Side-chain swaps in a minibinder against a CheW-like protein

The target is a CheW-like domain-containing protein from a Gammaproteobacteria bacterium.

Target sequence: MTDHSDELPLDGFLRVNALLLPVATTPLLVPMSAIAEIVSDDISITPFEAKDERFYGWIRWRNQTLPLLSFEGLSGTTQLPFTAASHIVILNAIGDASKSSFYGLVLQGFPRRIDIANSGGTRPIEKQKDVPGVLYNAELGAELVRIPDFEFLEMLIAEAPAPNDD

Starting binder sequence: MVRTLILTRSGEVELEMTEEEYREVLRLVEEVKRKPKSKKPGVTAFLEFIDENGKLLAVEAVRLPVPSAEGVPKFAKRAKEKLRSQ

Structure prediction before any mutation:
Amino acid sequence: MTDHSDELPLDGFLRVNALLLPVATTPLLVPMSAIAEIVSDDISITPFEAKDERFYGWIRWRNQTLPLLSFEGLSGTTQLPFTAASHIVILNAIGDASKSSFYGLVLQGFPRRIDIANSGGTRPIEKQKDVPGVLYNAELGAELVRIPDFEFLEMLIAEAPAPNDD
Amino acid sequence: MVRTLILTRSGEVELEMTEEEYREVLRLVEEVKRKPKSKKPGVTAFLEFIDENGKLLAVEAVRLPVPSAEGVPKFAKRAKEKLRSQ
């Protein structure tokens, strides 16, 4: 028998199954099921030979080479430098383009959880037609969030150059 | 009642469902994720489930086995029919 007060299953009941992923302007609302890993170890980034602001390059993850996306670089903004404050999340390909398809995304801070008590509901404000990687802007309580266009992101990773000799 | 918003590149679809139907839809979403990948066309959807008070219950991102966003209400209807046949 253990004291369960520190294990509080109530936190699981009070939380939405999603994280807010910080990017430069407005955090992305991402279901937990789309997240393969929040990377805690240092990962070396191998830049592409040809500059492409949409990508930092390739990374090695669990015996795979993955493209690493710059969300800021998608919208025509110069990608932000990768620093000690940067984080990497590995996302699952949702659209089933490939059963082995994963990709990385650089974050500008650590992912945040969402409390149900503070959520207030998510209401799409406007479908985004002209912002790459964004499906909708939405309100989560008083906070503006963005719903990612996973289909766009997954099609974009198919455009990344193949690593040398796979 | 649970409001379900289905967001796709083609637009937004809103449905209302009972709590029983909501629980079944969540189960079916998990089942779809575990099945072998289909070669048939699908729609990547972002799902929002909202309670009577406007609070967000859950979100999911899933590839639905429908050829277009217009087929999503029919897909949900078939899921309800499967519930009742049990």

Every structure and binding outcome here is a computed prediction rather than a measurement.

1. Is the R9Q, T44N, F46Y mutant predicted to bind more tightly than its parent, the starting design? Binder R9 forms a salt bridge with target D149, T44 grazes target I94 and E151, and F46 rests against target L29, P31, I147 and F150. Result: No; predicted binding is far weaker, and the parent stays. Q9 reduces the salt bridge to a hydrogen bond, N44 meets I94 and E151, and Y46 loses F150. A hydroxyl may suit that nonpolar patch poorly, but any of the swaps could be responsible.

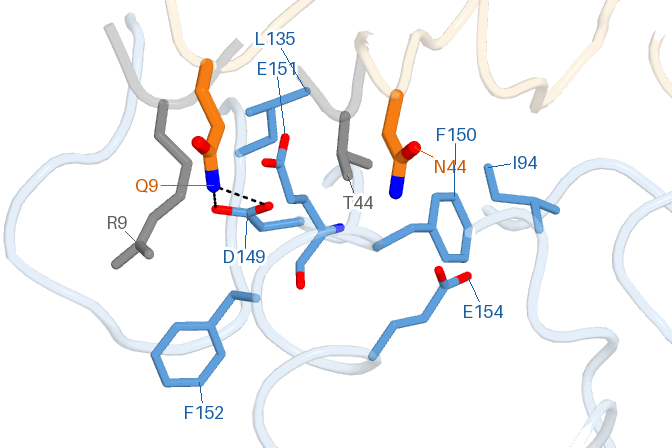
R9Q and T44N near target I94, D149 and E151, with old side chains gray, new ones orange and target residues blue. The close-ups each come from a single predicted structure, whose polar contacts are dashed; the discussion ignores those that don't recur across predictions.

2. How does K33L with K37L compare with the parent? Binder K33 hydrogen-bonds to target S33, and K37 lies against target D96. Result: It probably underperforms, and is dropped. L33 touches target S33 without the hydrogen bond, and L37 only brushes target I94. Leucine seems a poor substitute for lysine beside these polar partners.

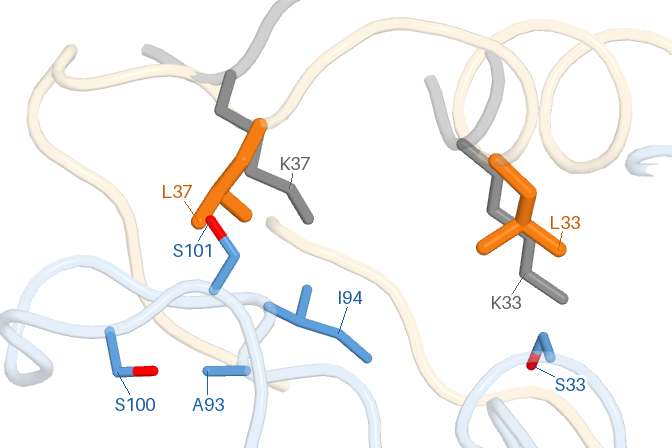
K33L and K37L near target S33, A93 and I94, with the old binder laid onto the new pose.

3. Is F46I with R63T likely to harm binding? Binder F46 covers the target's nonpolar patch, and R63, on the next strand, touches target G95. Result: Yes, it is predicted to be very harmful. I46 keeps target I147 and F150 but loses L29 and P31, while T63 hydrogen-bonds to the backbone of target I94. Isoleucine may be too small to span the patch, though losing the arginine could also matter.

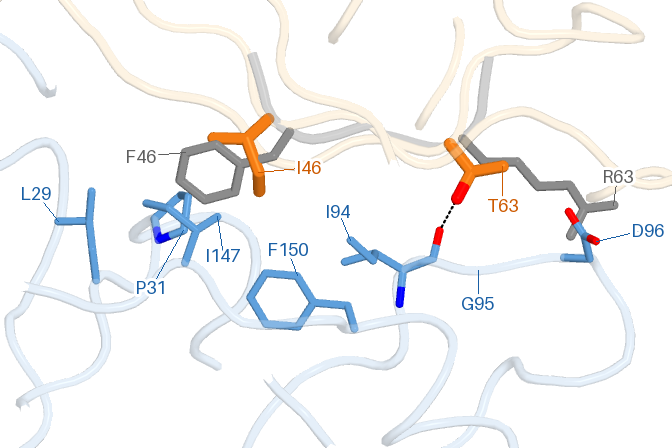
F46I and R63T near target L29, P31, I94, I147 and F150.

4. What do L7I and E48V do to complex formation? Both are binder strand positions: L7 leans on target P124 and Y136, and E48 skims target T122, P124 and I147. Result: Complex formation is predicted to be strongly disfavoured. The binder docks differently, with I7 on target L135 and V48 on I147. Branching close to the backbone may fit the original arrangement badly.

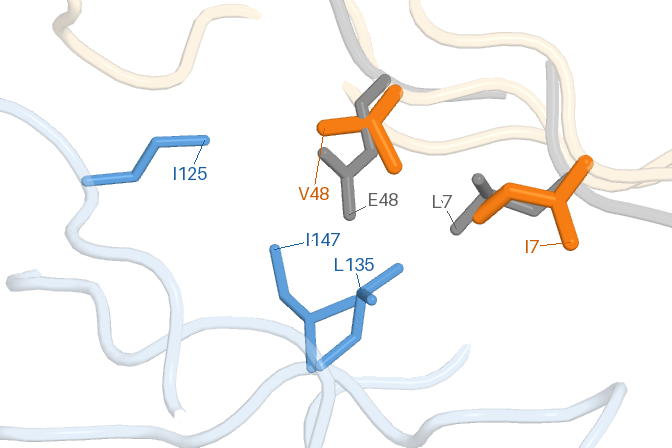
L7I and E48V near target I125, L135 and I147, with the old binder laid onto the new pose.

5. Is the E12K, T44Y mutant expected to bind more tightly than the parent, still the starting design? Binder E12 makes a backbone hydrogen bond to target Y136, and T44 scarcely reaches target I94, G95, F150 and E151. Result: Yes, tighter binding is predicted, and this becomes the parent. Y44 settles against those residues and hydrogen-bonds to target E154, while K12 lies along target P124 and Y136. Tyrosine plausibly fills space that threonine leaves empty, although the swaps share the credit.

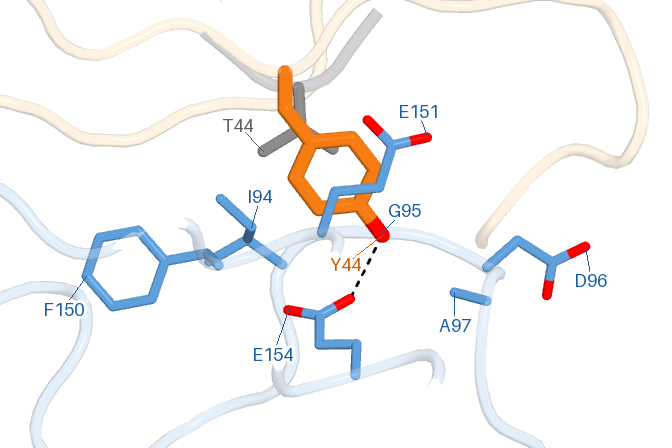
T44Y among target I94, G95, F150, E151 and E154.

6. How does the R9H, E48H, E60M mutant compare with the parent? Binder R9 forms salt bridges with target D149 and E151, E48 hydrogen-bonds to target T122, and E60 to target N17 and S33. Result: It probably underperforms by a wide margin. The binder cannot be placed reliably, so its new contacts are unknown. Disturbing several polar interactions at once may be the cause.

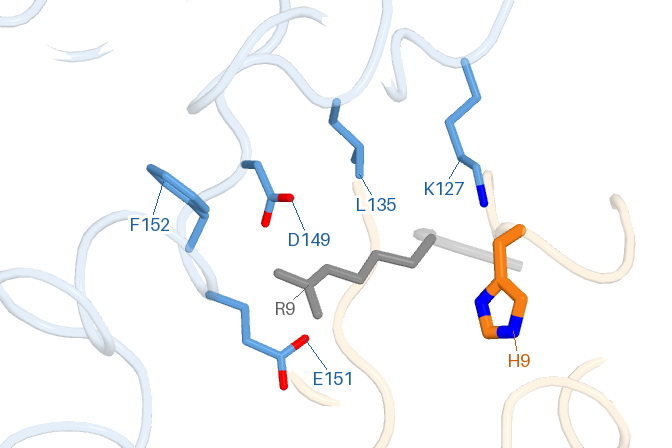
R9H near target K127, D149 and E151, with the mutant laid onto the parent's pose.

7. Are L7K, E48L and R63L together likely to be harmful? Binder L7 contacts target P124 and Y136, E48 bonds to target T122, and R63 touches target G95. Result: Yes, a large loss of binding is expected. The binder shifts, and K7 pairs with target D149 while binder R9 loses its salt bridges. L48 meets Y136, and L63 meets target I94. The new charge may pull the strand out of place.

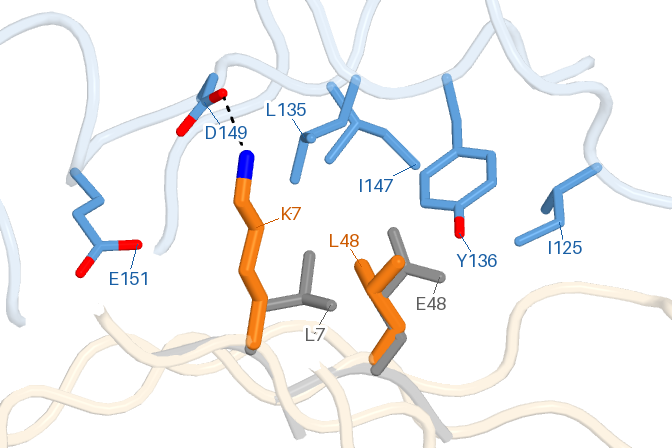
L7K and E48L near target L135, Y136 and D149, with the old binder laid onto the new pose.

8. What happens to complex formation with Y44N, E48M and V59L? Binder Y44 sits between the target's I94 loop and E154 helix, E48 bonds to target T122, and V59 touches target P31 while its backbone bonds to target N17. Result: It is predicted to be disfavoured. In a different pose, N44 hardly reaches I94, M48 contacts target Y136 and I147, and L59 contacts target L29, P31 and I116. The added nonpolar contacts apparently fail to make up for the tyrosine.

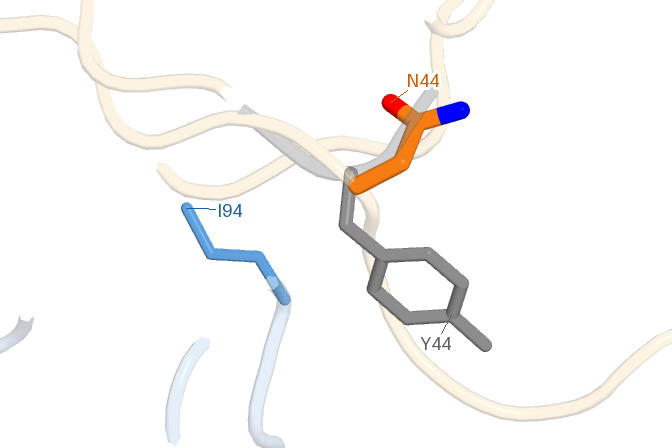
Y44N near target I94, with the old binder laid onto the new pose.

9. Is the L7I, V62I mutant predicted to bind more tightly than the parent? Binder L7 rests on target P124 and Y136, while V62 only grazes target I94. Result: No; modelled binding is weaker. I62 remains marginal, but I7 moves to target L135 and binder L5 loses P124. The same move appears in mutant 4, suggesting that shape matters at position 7 as well as hydrophobicity.

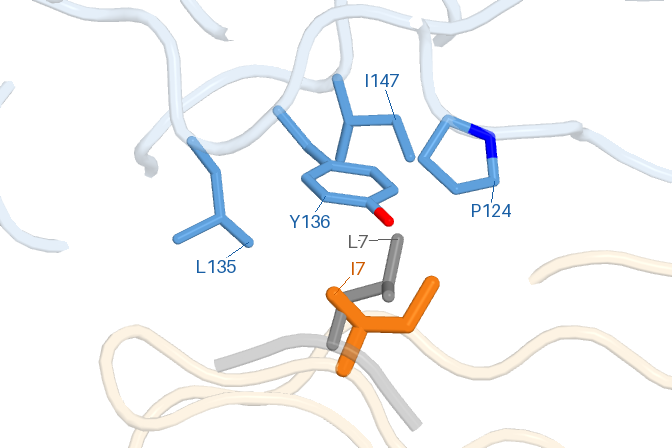
L7I near target P124, L135, Y136 and I147.

10. How does the R9T, K33R, E48M mutant measure up? Binder R9 pairs with target D149 and E151, K33 hydrogen-bonds to target S33, and E48 to target T122. Result: It probably outperforms the parent, and replaces it. T9 gives up the salt bridges but keeps a backbone bond to target K127 and contact with L135. R33 lies against target S33, M48 meets target I147, and binder G54 gains a backbone-to-backbone bond with T122. The salt bridges thus seem dispensable. E48M also appears in mutant 8, so its value may depend on its companions.

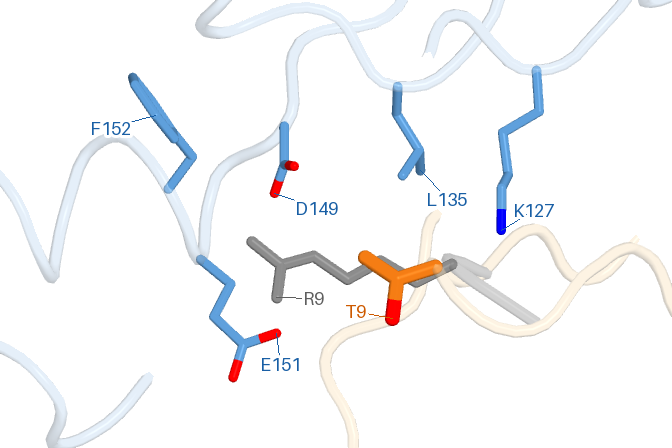
R9T near target K127, L135, D149 and E151.

11. Are S10I, Y44F and R63E likely to hurt binding? Binder S10, in a loop, brushes target K127; Y44 hydrogen-bonds to target E154 and the A97 backbone; R63 now forms a salt bridge with target D96. Result: Yes, the predicted harm is large. The binder docks differently: I10 grazes target E151, F44 moves to target S33, N92 and I94, and E63 finds no lasting partner. Both the missing hydroxyl and repulsion from D96 are plausible causes.

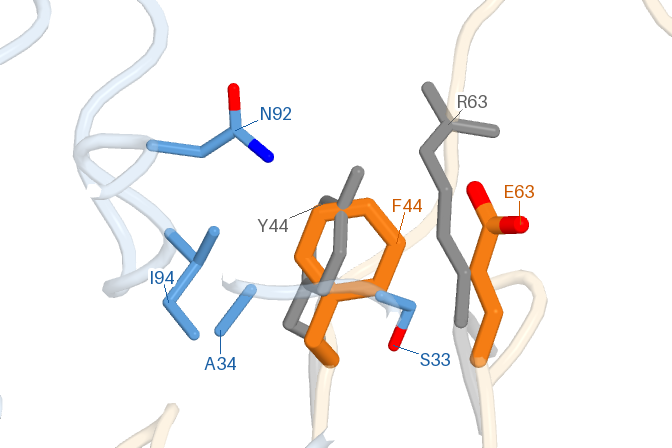
Y44F and R63E near target S33, N92 and I94, with the old binder laid onto the new pose.

12. What do L5N and R34K do to complex formation? Binder L5, on the first strand, touches target P124, while helix residue R34 has no consistent target contact. Result: They are predicted to leave it essentially unaffected, and the parent stays. N5 still touches P124, and K34 remains out of contact. Position 5 apparently does not require a nonpolar side chain.

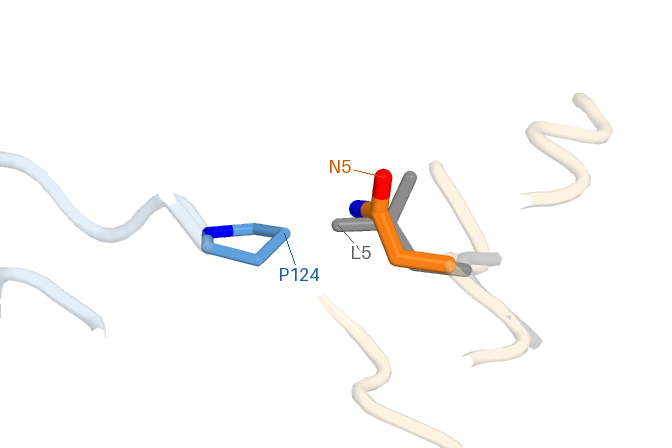
L5N beside target P124.

13. Is the L5N, F75S, K82V mutant predicted to bind more tightly than the parent? Binder L5 touches target P124, while F75, in a loop, and K82, in the second helix, make no lasting target contact. Result: Yes, its computed binding is tighter, and it becomes the parent. None of the new side chains steadily touches the target, yet binder G11 gains a backbone bond to target Y136 and binder K37 reaches target A93. The effect may be indirect, as contacts at the swapped positions do not explain it.

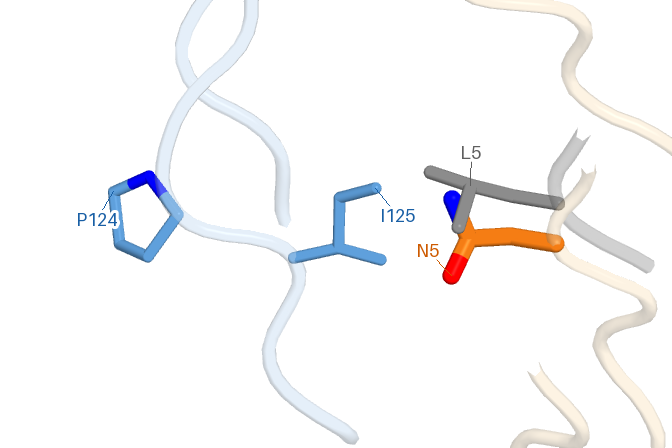
L5N near target P124 and I125.

14. How does G54Y with V62L compare with the parent? Binder G54, in a loop, bonds backbone to backbone with target T122, and V62 skims target I94. Result: It probably falls far short. No dependable docking emerges, so no new contacts can be assigned. Glycine may allow a close approach or a backbone turn that tyrosine cannot, although V62L may contribute.

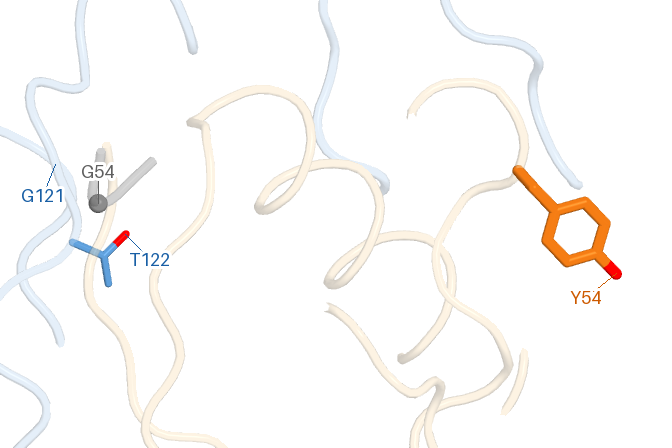
G54Y near target G121 and T122, with the mutant laid onto the parent's pose.

15. Are L7W, Y44S and R63M likely to be harmful? Binder L7 contacts target Y136, Y44 hydrogen-bonds to target E154 and the D96 and A97 backbone, and R63 pairs with D96. Result: Yes, binding is expected to suffer. W7 spreads over target P124, Y136 and I147, but binder K12 loses its hold on Y136. S44 contacts only target E151, and M63 loses the salt bridge. These losses probably outweigh the tryptophan's wider reach.

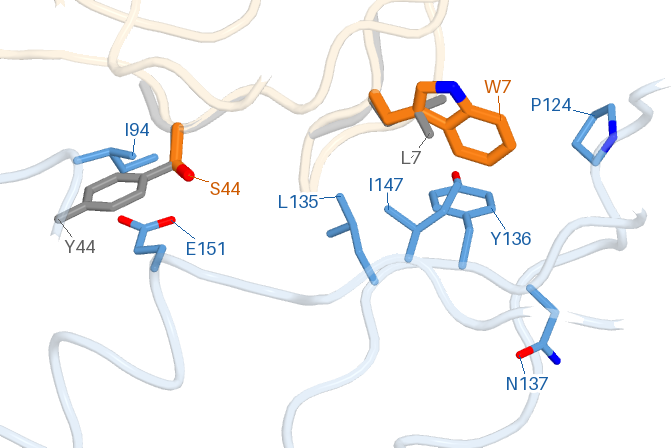
Y44S and L7W near target I94, P124, Y136, I147 and E151.

The best design overall is mutant 13, which is predicted to bind far better than the start. It carries L5N, R9T, E12K, K33R, T44Y, E48M, F75S and K82V.

Final binder sequence: MVRTNILTTSGKVELEMTEEEYREVLRLVEEVRRKPKSKKPGVYAFLMFIDENGKLLAVEAVRLPVPSAEGVPKSAKRAKEVLRSQ

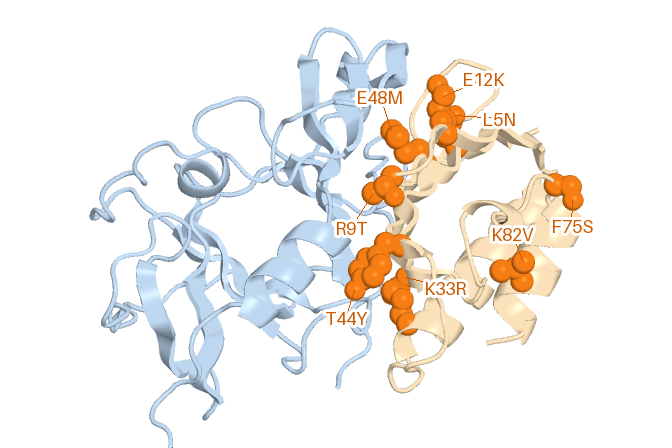
The final complex, with the target pale blue, the binder pale orange and side chains that differ from the start as orange spheres.

So what does this target want from a binder? Every mutant combines swaps, so preferences at single positions are inferences. The predictions favour phenylalanine at binder position 46, spanning target L29, P31, I147 and F150, and tyrosine at 44, offering both a ring and hydrogen bonds between the target's I94 loop and E154 helix. They also favour leucine at 7 against target Y136, arginine at 63 beside target D96, and glycine at 54 for backbone pairing with target T122. Binder K12 holds Y136, while binder V59 and E60 bond to target N17. Threonine at 9, arginine at 33 and methionine at 48 do well together.

The predictions argue against shrinking binder Y44 or removing its hydroxyl, replacing F46 or L7 even with close relatives, adding bulk at G54, and giving up the positive charge at 63 or at 33 and 37 together.